# Shaping a minibinder for a bacterial flavodoxin domain

How can a small helical protein cover a surface where oily side chains, exposed backbone and charged groups lie side by side? Burying nonpolar atoms is generally favorable, but a polar group that loses its water needs a new partner. This is the problem posed by our target, a bacterial flavodoxin domain-containing protein.

Target sequence: MKKIVVYSSLTGNTKKVAKAIAGELGCKAVCYSDEAAKNLDDFDFIAVGYYIYKGTIDTNFKRFIQENIKGKNVGLFITLGARADSEHAAKALKDGKKLLEDGQNSVIREFISQGAISQKFIDEIRVVALKTSNKKHYKITSSREARWKEAALHPDTNDIINAKTAFRGIL

Starting binder, 77 residues: DEDEDLVFKLFDTPDEREEMRRLYRAALRGEAGRRAFRERFRAAFFDVEDEDEFEDLLRQFSRRLRREVEEEERRRR

In silico complex, binder last:
């Protein structure tokens, strides 16, 4: 069985998970823009991974999936800023499975992990809050900052173990 | 208002802006579209647990987006 891991990563969270899964599968992990991802016809199993940023998959990677991953046995893995047991995580998995199934793929493995929220996005939010702090409509709460700190701890060692477990047993 | 512009600038790529405009237009057509727009915004701001904070962000964003959509419709005529 020929296997590959293909991923899109913004800040390294998804790449870290992809490399762990590739280690479990005994195969390569490649970014979707890599030459090795141009023709996937020879692979029997494709692990497909991406991040959620501002609530959605990157448009370029979505297009890549739609154009290049068809009629395959696939595994899905996603990283996002929300907790892995959240409604946001459940919806991200549901949407990702539908995206792959629309291409006549069979999603036989799935995994989702929390990961650090983009520092660029956090910085932009802080700039907005600072510029509006003397007005009454926007303030960053301590609860929100706690969410950012929690996400920054992930993907952690347990997340990596769980990713490998989710992809174990692919022949 | 400048404050409304600041929240809107958090979605600063052409693709992000076009998606938001499309969802906003769907929201104008009915309740299913309104739910989809709200859900999409909540996905982007999943880390905002305070409902009042969320509603304020959504309100600011929606007002600015409305102006952008109305300006685009005017230019098409």
């Amino acid at each position: 069985m020929k296997k590959i891991v293909v991923y899109s990563s913004l800040t390294g969270n998804t790449k870290k998970v992809a490399k762990a899964i590739a280690g479990e599968l005994g195969c390569k992990a490649v970014c979707y823009s890599d030459e090795a991802a141009k023709n996937l016809d020879d692979f029997d199993f494709i692990a497909v991974g991406y991040y959620i940023y501002k609530g959605t998959i990157d448009t370029n990677f979505k297009r890549f999936i739609q154009e290049n991953i068809k009629g395959k046995n696939v595994g899905l893995f996603i990283t996002l800023g929300a907790r892995a047991d959240s409604e946001h995580a459940a919806k991200a998995l549901k949407d990702g499975k539908k995206l792959l199934e629309d291409g006549q793929n069979s999603v036989i493995r799935e995994f989702i992990s929390q990961g650090a929220i983009s520092q660029k996005f956090i910085d932009e939010i802080r700039v907005v809050a600072l510029k509006t702090s003397n007005k009454k409509h926007y303030k960053i709460t301590s609860s929100r900052e706690a969410r950012w700190k929690e996400a920054a701890l992930h993907p952690d060692t347990n997340d990596i173990i769980n990713a490998k477990t989710a992809f174990r047993g692919i022949l | 208002d400048e404050d409304e512009d600041l929240v809107f600038k958090l979605f600063d790529t052409p693709d992000e802006r076009e998606e938001m405009r499309r969802l906003y237009r769907a929201a104008l057509r009915g309740e299913a579209g309104r739910r989809a727009f709200r859900e999409r915004f909540r996905a982007a701001f999943f880390d905002v647990e305070d409902e009042d904070e969320f509603e304020d962000l959504l309100r600011q964003f929606s007002r600015r987006l409305r102006r952008e959509v109305e300006e685009e419709e005017r230019r098409r005529r």

All structures here are computed, and the effect of each change on binding is estimated by a model rather than measured.

In the starting model, the binder's first helix lies against a target helix bearing Glu124, Ile125 and Val128. Its third helix meets the target loop around Lys54, and the binder loop that follows reaches target His88, Phe121 and Arg144. Each mutant is made from the best design so far, and every changed residue belongs to the binder.

## Mutant 1

What happens on changing Leu6 to Val in the first helix?

Prediction: Affinity is expected to stay about the same. Leucine rests against target Val128 and Lys131, and valine keeps both while adding Val127. Either nonpolar side chain seems adequate here, and the starting design is retained.

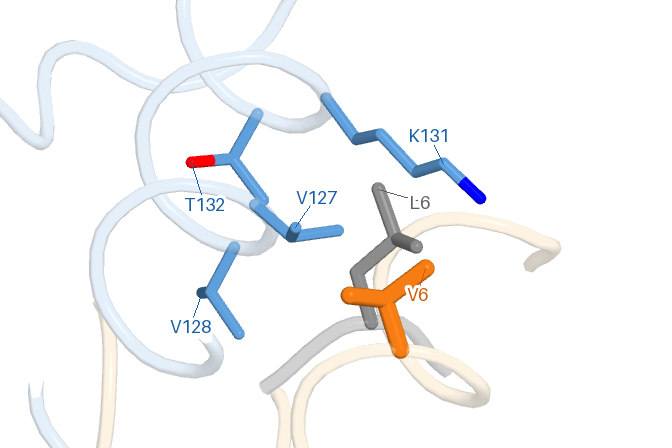
Leu6 to Val beside target Val127, Val128 and Lys131, with the old side chain gray, the new one orange and target residues blue. Dashes in these pictures mark polar contacts in a single prediction; only those that persist from model to model count as bonds in the text.

## Mutant 2

What comes of changing Val48 to Leu, in the loop after the third helix, and Gln60 to Ser, in the fourth helix?

Prediction: The pair is expected to help. Leu48 lies against target Arg144, as valine does. Gln60 only grazes target His137 and Tyr138, whereas serine forms a hydrogen bond to Tyr138. That bond may contribute, but the two changes are not tested separately. Both are carried forward.

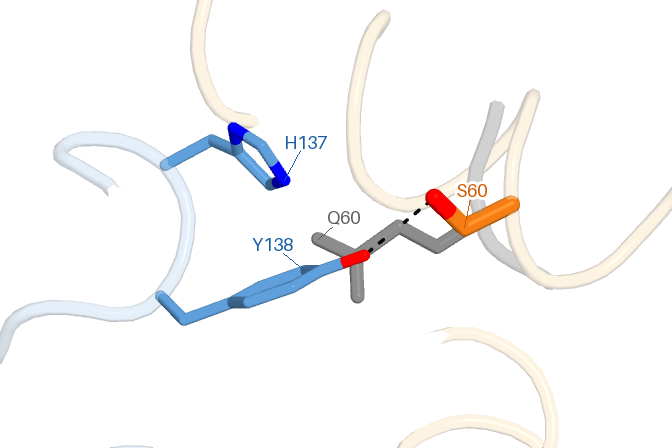
Gln60 to Ser, with target His137 and Tyr138.

## Mutant 3

Does changing Asp12 to Ser, in the loop after the first helix, matter?

Prediction: Predicted binding is essentially unchanged. Aspartate sits near the like charge of target Glu124, while serine makes no lasting contact. The apparent repulsion may cost little, or be offset by nearby positive charge. Asp12 stays.

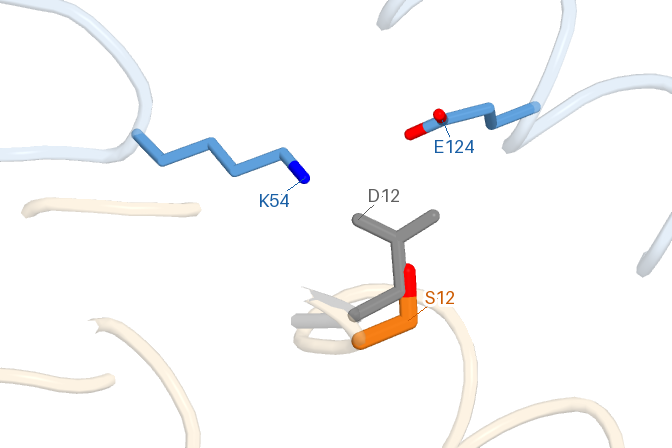
Asp12 to Ser, with target Lys54 and Glu124.

## Mutant 4

How does the binder respond to Val7 to Met in the first helix and Asp56 to Asn in the fourth?

Prediction: This mutant is a poorer predicted binder. Both versions of residue 7 touch target Tyr138. Asn56 stays against target His137 but lacks aspartate's hydrogen bond to it, perhaps because a neutral amide is a weaker acceptor. The longer methionine could also disturb its neighbors, since binder Leu10 loses touch with target Val128. Neither change is kept.

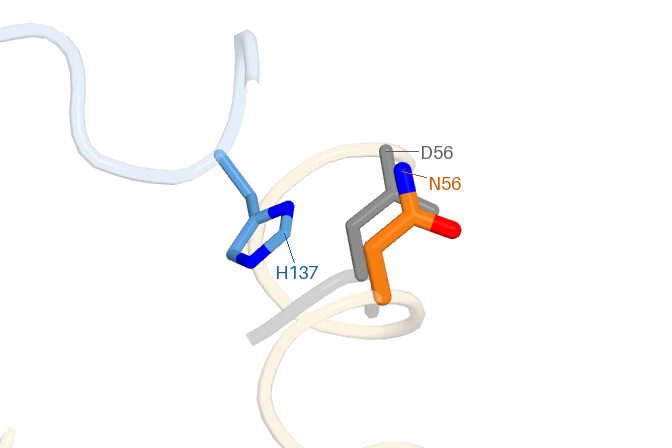
Asp56 to Asn, next to target His137.

## Mutant 5

What about Leu6 to Ala with Leu10 to Phe, a turn apart in the first helix?

Prediction: Together they are expected to enhance affinity. Ala6 still touches target Lys131. Phe10 preserves leucine's backbone hydrogen bond to target Lys54 and its contacts with Phe121, Glu124, Ile125 and Val128, and now also leans on Lys54. The ring plausibly fills this largely nonpolar patch better, though alanine may share the credit. Both enter the best design so far.

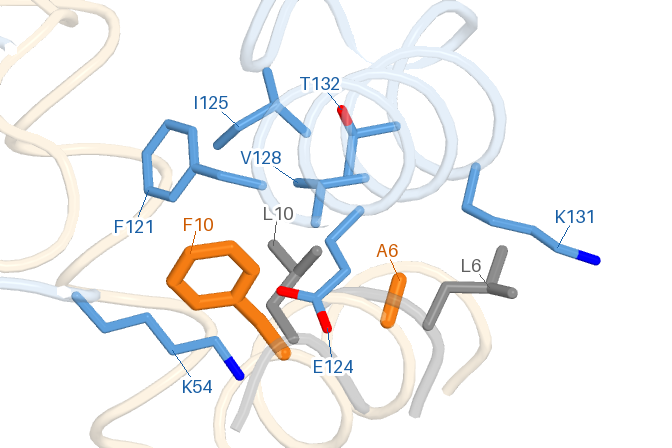
Leu10 to Phe and Leu6 to Ala, with target Lys54, Phe121, Ile125, Val128 and Lys131.

## Mutant 6

What follows from Phe10 to Glu together with Ser60 to Leu?

Prediction: These changes are predicted to impair binding severely. Beforehand, Phe10 is nestled against target Phe121, Ile125 and Val128, while Ser60 just brushes target His137. The mutant cannot be placed reliably on the target, so its contacts are unknown. A carboxylate facing an oily patch and target Glu124 is a likely cause, although Leu60 cannot be cleared. Both are discarded.

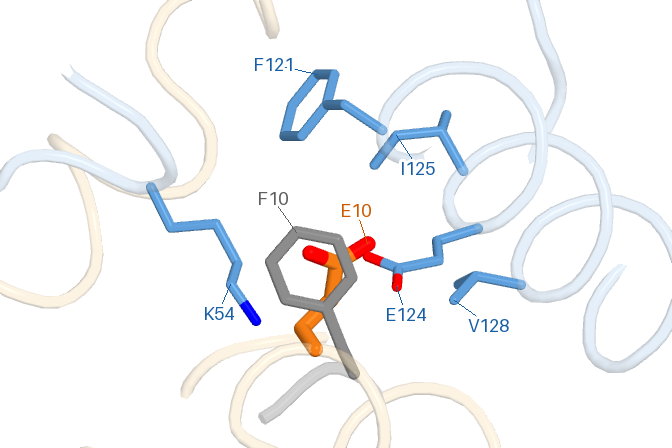
Phe10 to Glu, with target Lys54, Phe121, Glu124, Ile125 and Val128.

## Mutant 7

What is the effect of Leu28 to Glu in the second helix and Glu39 to Asp in the third?

Prediction: They are expected neither to help nor to hurt appreciably. Residue 28 has no stable target partner in either form. Shortening residue 39 loosens its contact with target Lys91, which suggests that this contact matters little. Neither change is adopted.

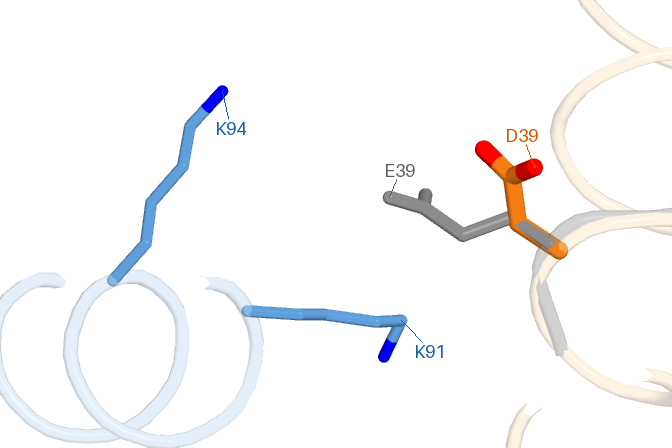
Glu39 to Asp, near target Lys91 and Lys94.

## Mutant 8

How do Glu16 to Met, in the second helix, and Phe46 to Trp, in the loop after the third, fare?

Prediction: The combination is predicted to improve binding. Residue 16 trades a salt bridge with target Lys54 for packing against Tyr53 and Lys54, a reminder that lysine has a hydrocarbon stem as well as a charge. Trp46 occupies phenylalanine's pocket among target Gly81, Ala82, His88, Ile117 and Phe121, keeping the backbone hydrogen bond to His88. Its larger ring may fill that space more fully.

Binder Asp12 and Asp15 also gain hydrogen bonds to target Tyr53 and Thr59, respectively. Either change could be behind the gain, and both are kept.

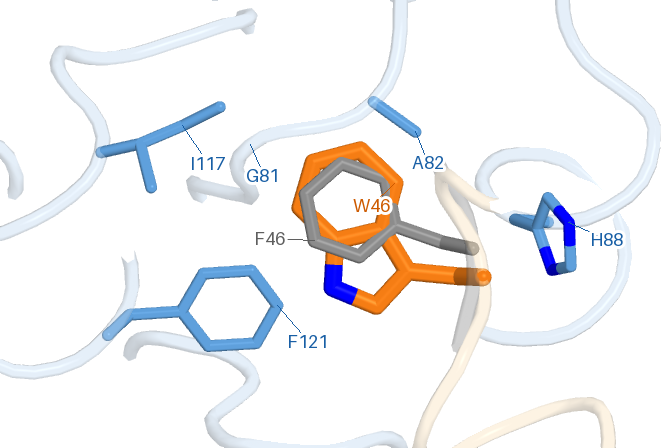
Phe46 to Trp, among target Gly81, Ala82, His88, Ile117 and Phe121.

## Mutant 9

What if the fourth helix carries Glu53 to Gln and Leu57 to Ala?

Prediction: This is expected to reduce affinity. Residue 53 leaves target Tyr138 and hydrogen bonds to the backbone of Ala129. Leu57 sits against target Val128, whereas alanine scarcely reaches Thr132. Binder Trp46 also loses its hydrogen bond to target His88. The new polar contact may not repay these losses, and the pair is dropped.

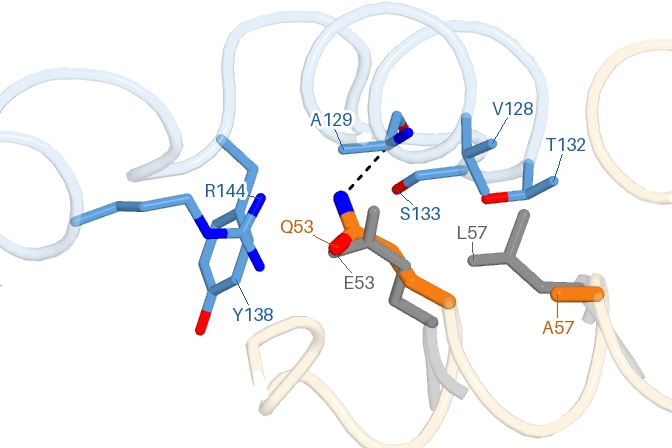
Glu53 to Gln and Leu57 to Ala, with target Val128, Ala129, Thr132 and Tyr138.

## Mutant 10

What results from Ala44 to Trp, at the end of the third helix, with Trp46 to Ser?

Prediction: The result is a far poorer predicted binder. Ala44 lies against target Lys54 and Trp46 sits in its pocket, but after the changes no dependable arrangement of the complex emerges. Serine probably leaves the pocket empty, and tryptophan at 44 may crowd the target loop. Neither is retained.

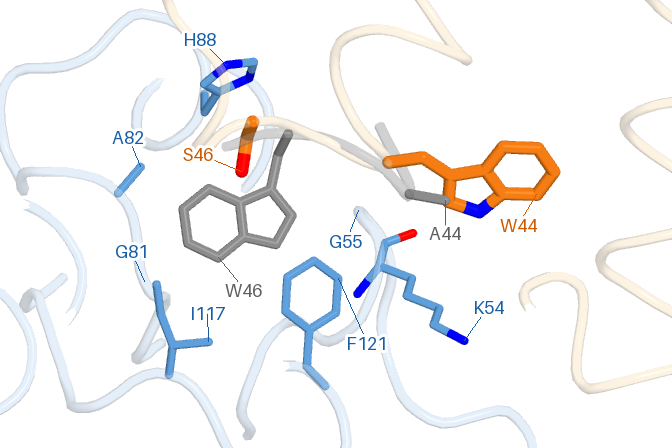
Trp46 to Ser and Ala44 to Trp, with target Lys54, Gly55, His88, Ile117 and Phe121.

## Mutant 11

What does Trp46 to Glu do on its own?

Prediction: It is expected to hurt. Of tryptophan's pocket partners, glutamate keeps only target Phe121, and neighboring binder Asp47 loses its hydrogen bonds to target Arg147 and Trp148. This single change suggests that the pocket suits a broad ring better than a charge, and that filling it steadies the binder loop. Trp46 remains.

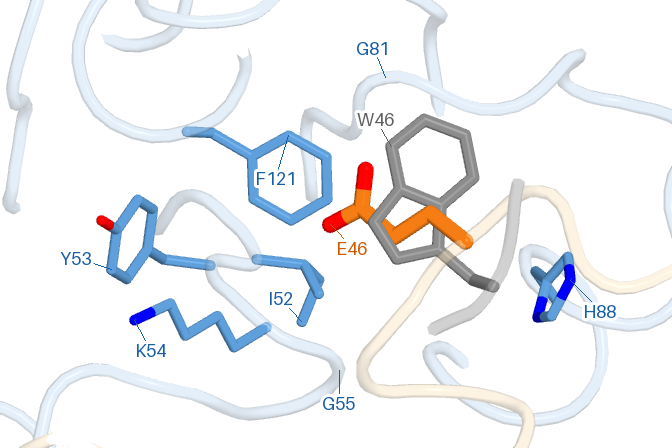
Trp46 to Glu, with target Tyr53, Gly81, His88 and Phe121.

## Mutant 12

How does Ala43 to Trp, in the third helix, affect the design?

Prediction: The change is predicted to impair binding. Alanine only skims target Lys54 and Gly55, while tryptophan reaches His88 and Lys91. Elsewhere, binder Leu48 shifts from target Arg144 to Tyr138, and binder Asp52 and Asp56 lose hydrogen bonds to that tyrosine. The added bulk may displace the binder at a cost greater than the new contacts return. Ala43 stays.

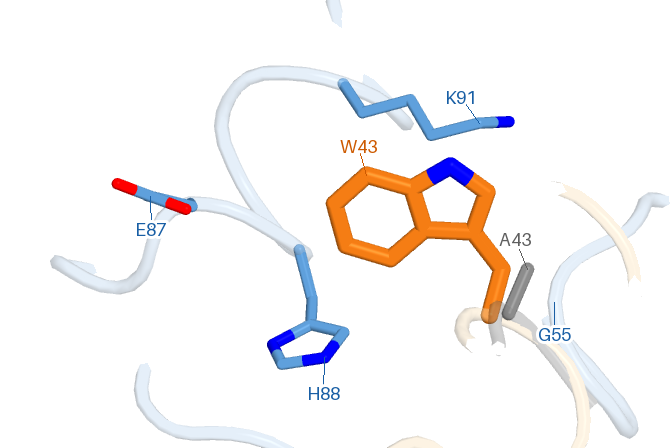
Ala43 to Trp, near target Gly55, Glu87, His88 and Lys91.

## Mutant 13

What happens with Ala6 to Val and Trp46 to Phe?

Prediction: The pair is expected to reduce affinity. Val6 adds target Val127 and Val128 to alanine's contact with Lys131, and Phe46 retains all of tryptophan's partners, so these contacts do not explain the decline. Since valine and leucine at 6 are comparable in mutant 1, the smaller ring is a reasonable suspect, but a preference for alanine is also possible. Both changes are set aside.

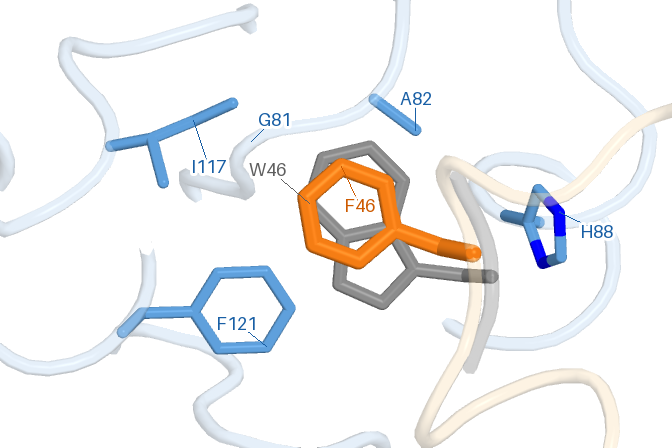
Trp46 to Phe, among target Gly81, Ala82, His88, Ile117 and Phe121.

## Mutant 14

What do Arg40 to Glu and Arg42 to Leu do in the third helix?

Prediction: They are expected to hurt greatly. Arg40 hydrogen bonds to the backbone of target Lys54 and rests on Thr56, while Arg42 hardly meets target His88. The model finds no trustworthy placement for the mutant. Glutamate cannot replace arginine as a hydrogen bond donor, which may be the cause, though the second change or the overall shift in charge could contribute. Both arginines stay.

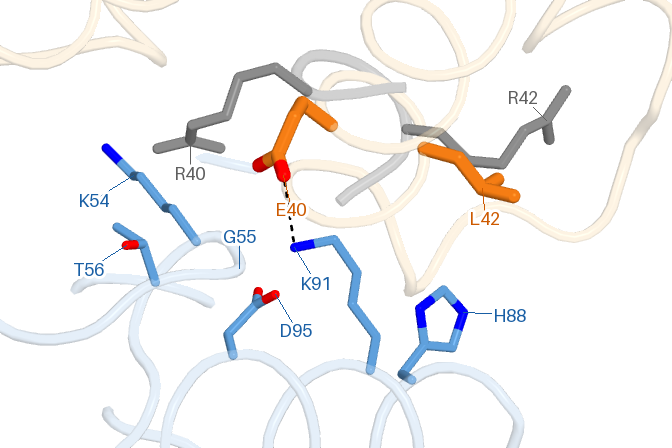
Arg40 to Glu and Arg42 to Leu, with target Lys54, Thr56 and His88.

## Mutant 15

What is the effect of Ser60 to Lys in the fourth helix?

Prediction: Lysine gives a better predicted binder. Serine makes only glancing contact with target Lys135, whereas lysine settles against Thr132. Binder Ala43 also gains a hydrogen bond from backbone to backbone with target Gly55. No salt bridge appears at residue 60, so reach may matter more than charge. Lys60 joins the best design so far.

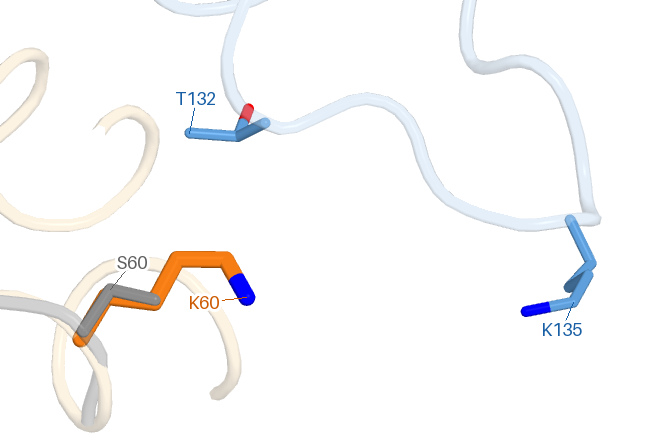
Ser60 to Lys, beside target Thr132 and Lys135.

## Mutant 16

How does the design fare with Phe10 to Gln and Leu57 to Phe?

Prediction: The changes are expected to reduce affinity sharply. Gln10 keeps the backbone hydrogen bond to target Lys54 but none of the ring's packing. Phe57 gives up leucine's hold on target Val128 and Thr132 and merely grazes Arg144. As in mutant 6, a polar residue at 10 accompanies a large decline, though again a second change may share the blame. Neither is kept.

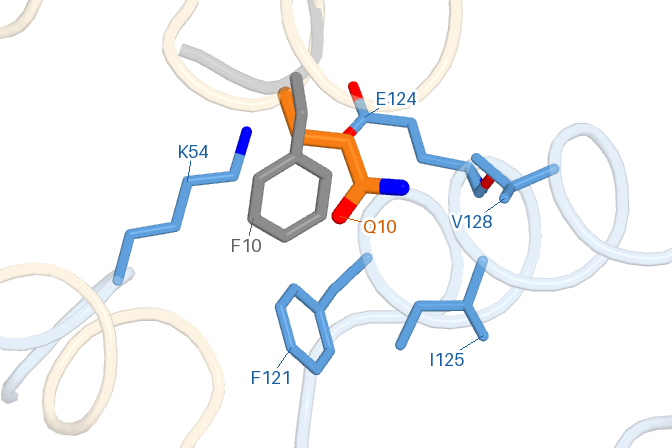
Phe10 to Gln, with target Lys54, Phe121, Glu124, Ile125 and Val128.

## Mutant 17

What comes of Met16 to Glu with Trp46 to Tyr?

Prediction: This pair is predicted to impair binding strongly. Tyr46 has the same partners as tryptophan. Glu16 regains its salt bridge with target Lys54 but loses methionine's packing, and the binder's hydrogen bonds to target Tyr53, Gly55 and Thr59 disappear. A looser fit around that target loop may be responsible, as may a smaller ring bearing a hydroxyl in the pocket. Met16 and Trp46 are retained.

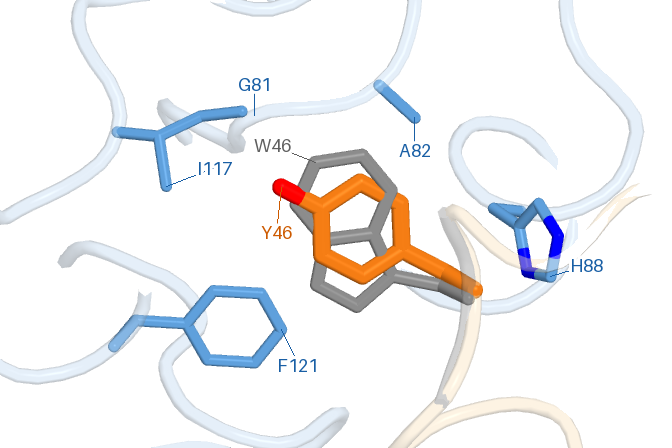
Trp46 to Tyr, among target Gly81, Ala82, His88, Ile117 and Phe121.

## What this target wants from a binder

The best design overall is mutant 15, a far better predicted binder than the start. It carries Leu6 to Ala, Leu10 to Phe, Glu16 to Met, Phe46 to Trp, Val48 to Leu and Gln60 to Lys.

Final sequence: DEDEDAVFKFFDTPDMREEMRRLYRAALRGEAGRRAFRERFRAAFWDLEDEDEFEDLLRKFSRRLRREVEEEERRRR

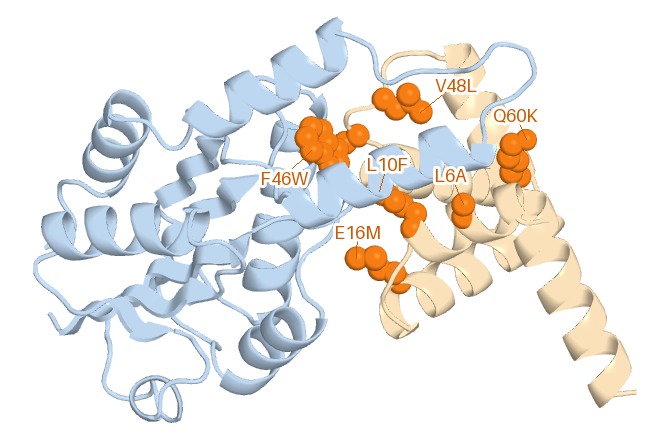
The final complex, with the target pale blue, the binder pale orange and side chains that differ from the start as orange spheres.

The predictions favor aromatic anchors at binder positions 10 and 46: phenylalanine against target Phe121, Ile125 and Val128, and tryptophan in the pocket by target His88 and Ile117. Around the target's Lys54 loop, the favored binder has nonpolar Met16, the hydrogen bond donor Arg40 and small residues at 43 and 44. Binder Leu57 and Lys60 provide the reach to meet target Thr132. Binder Asp47 and Glu49 pair with target Arg144 and Arg147, although no mutant tests those acids.

The predictions argue most directly against glutamate at binder position 46 and tryptophan at 43, each tested alone. With less certainty, because the changes come in pairs, they also favor avoiding polar side chains at 10, an acid at 16 or 40, bulk at 44, smaller residues at 46, and alanine or phenylalanine in place of Leu57.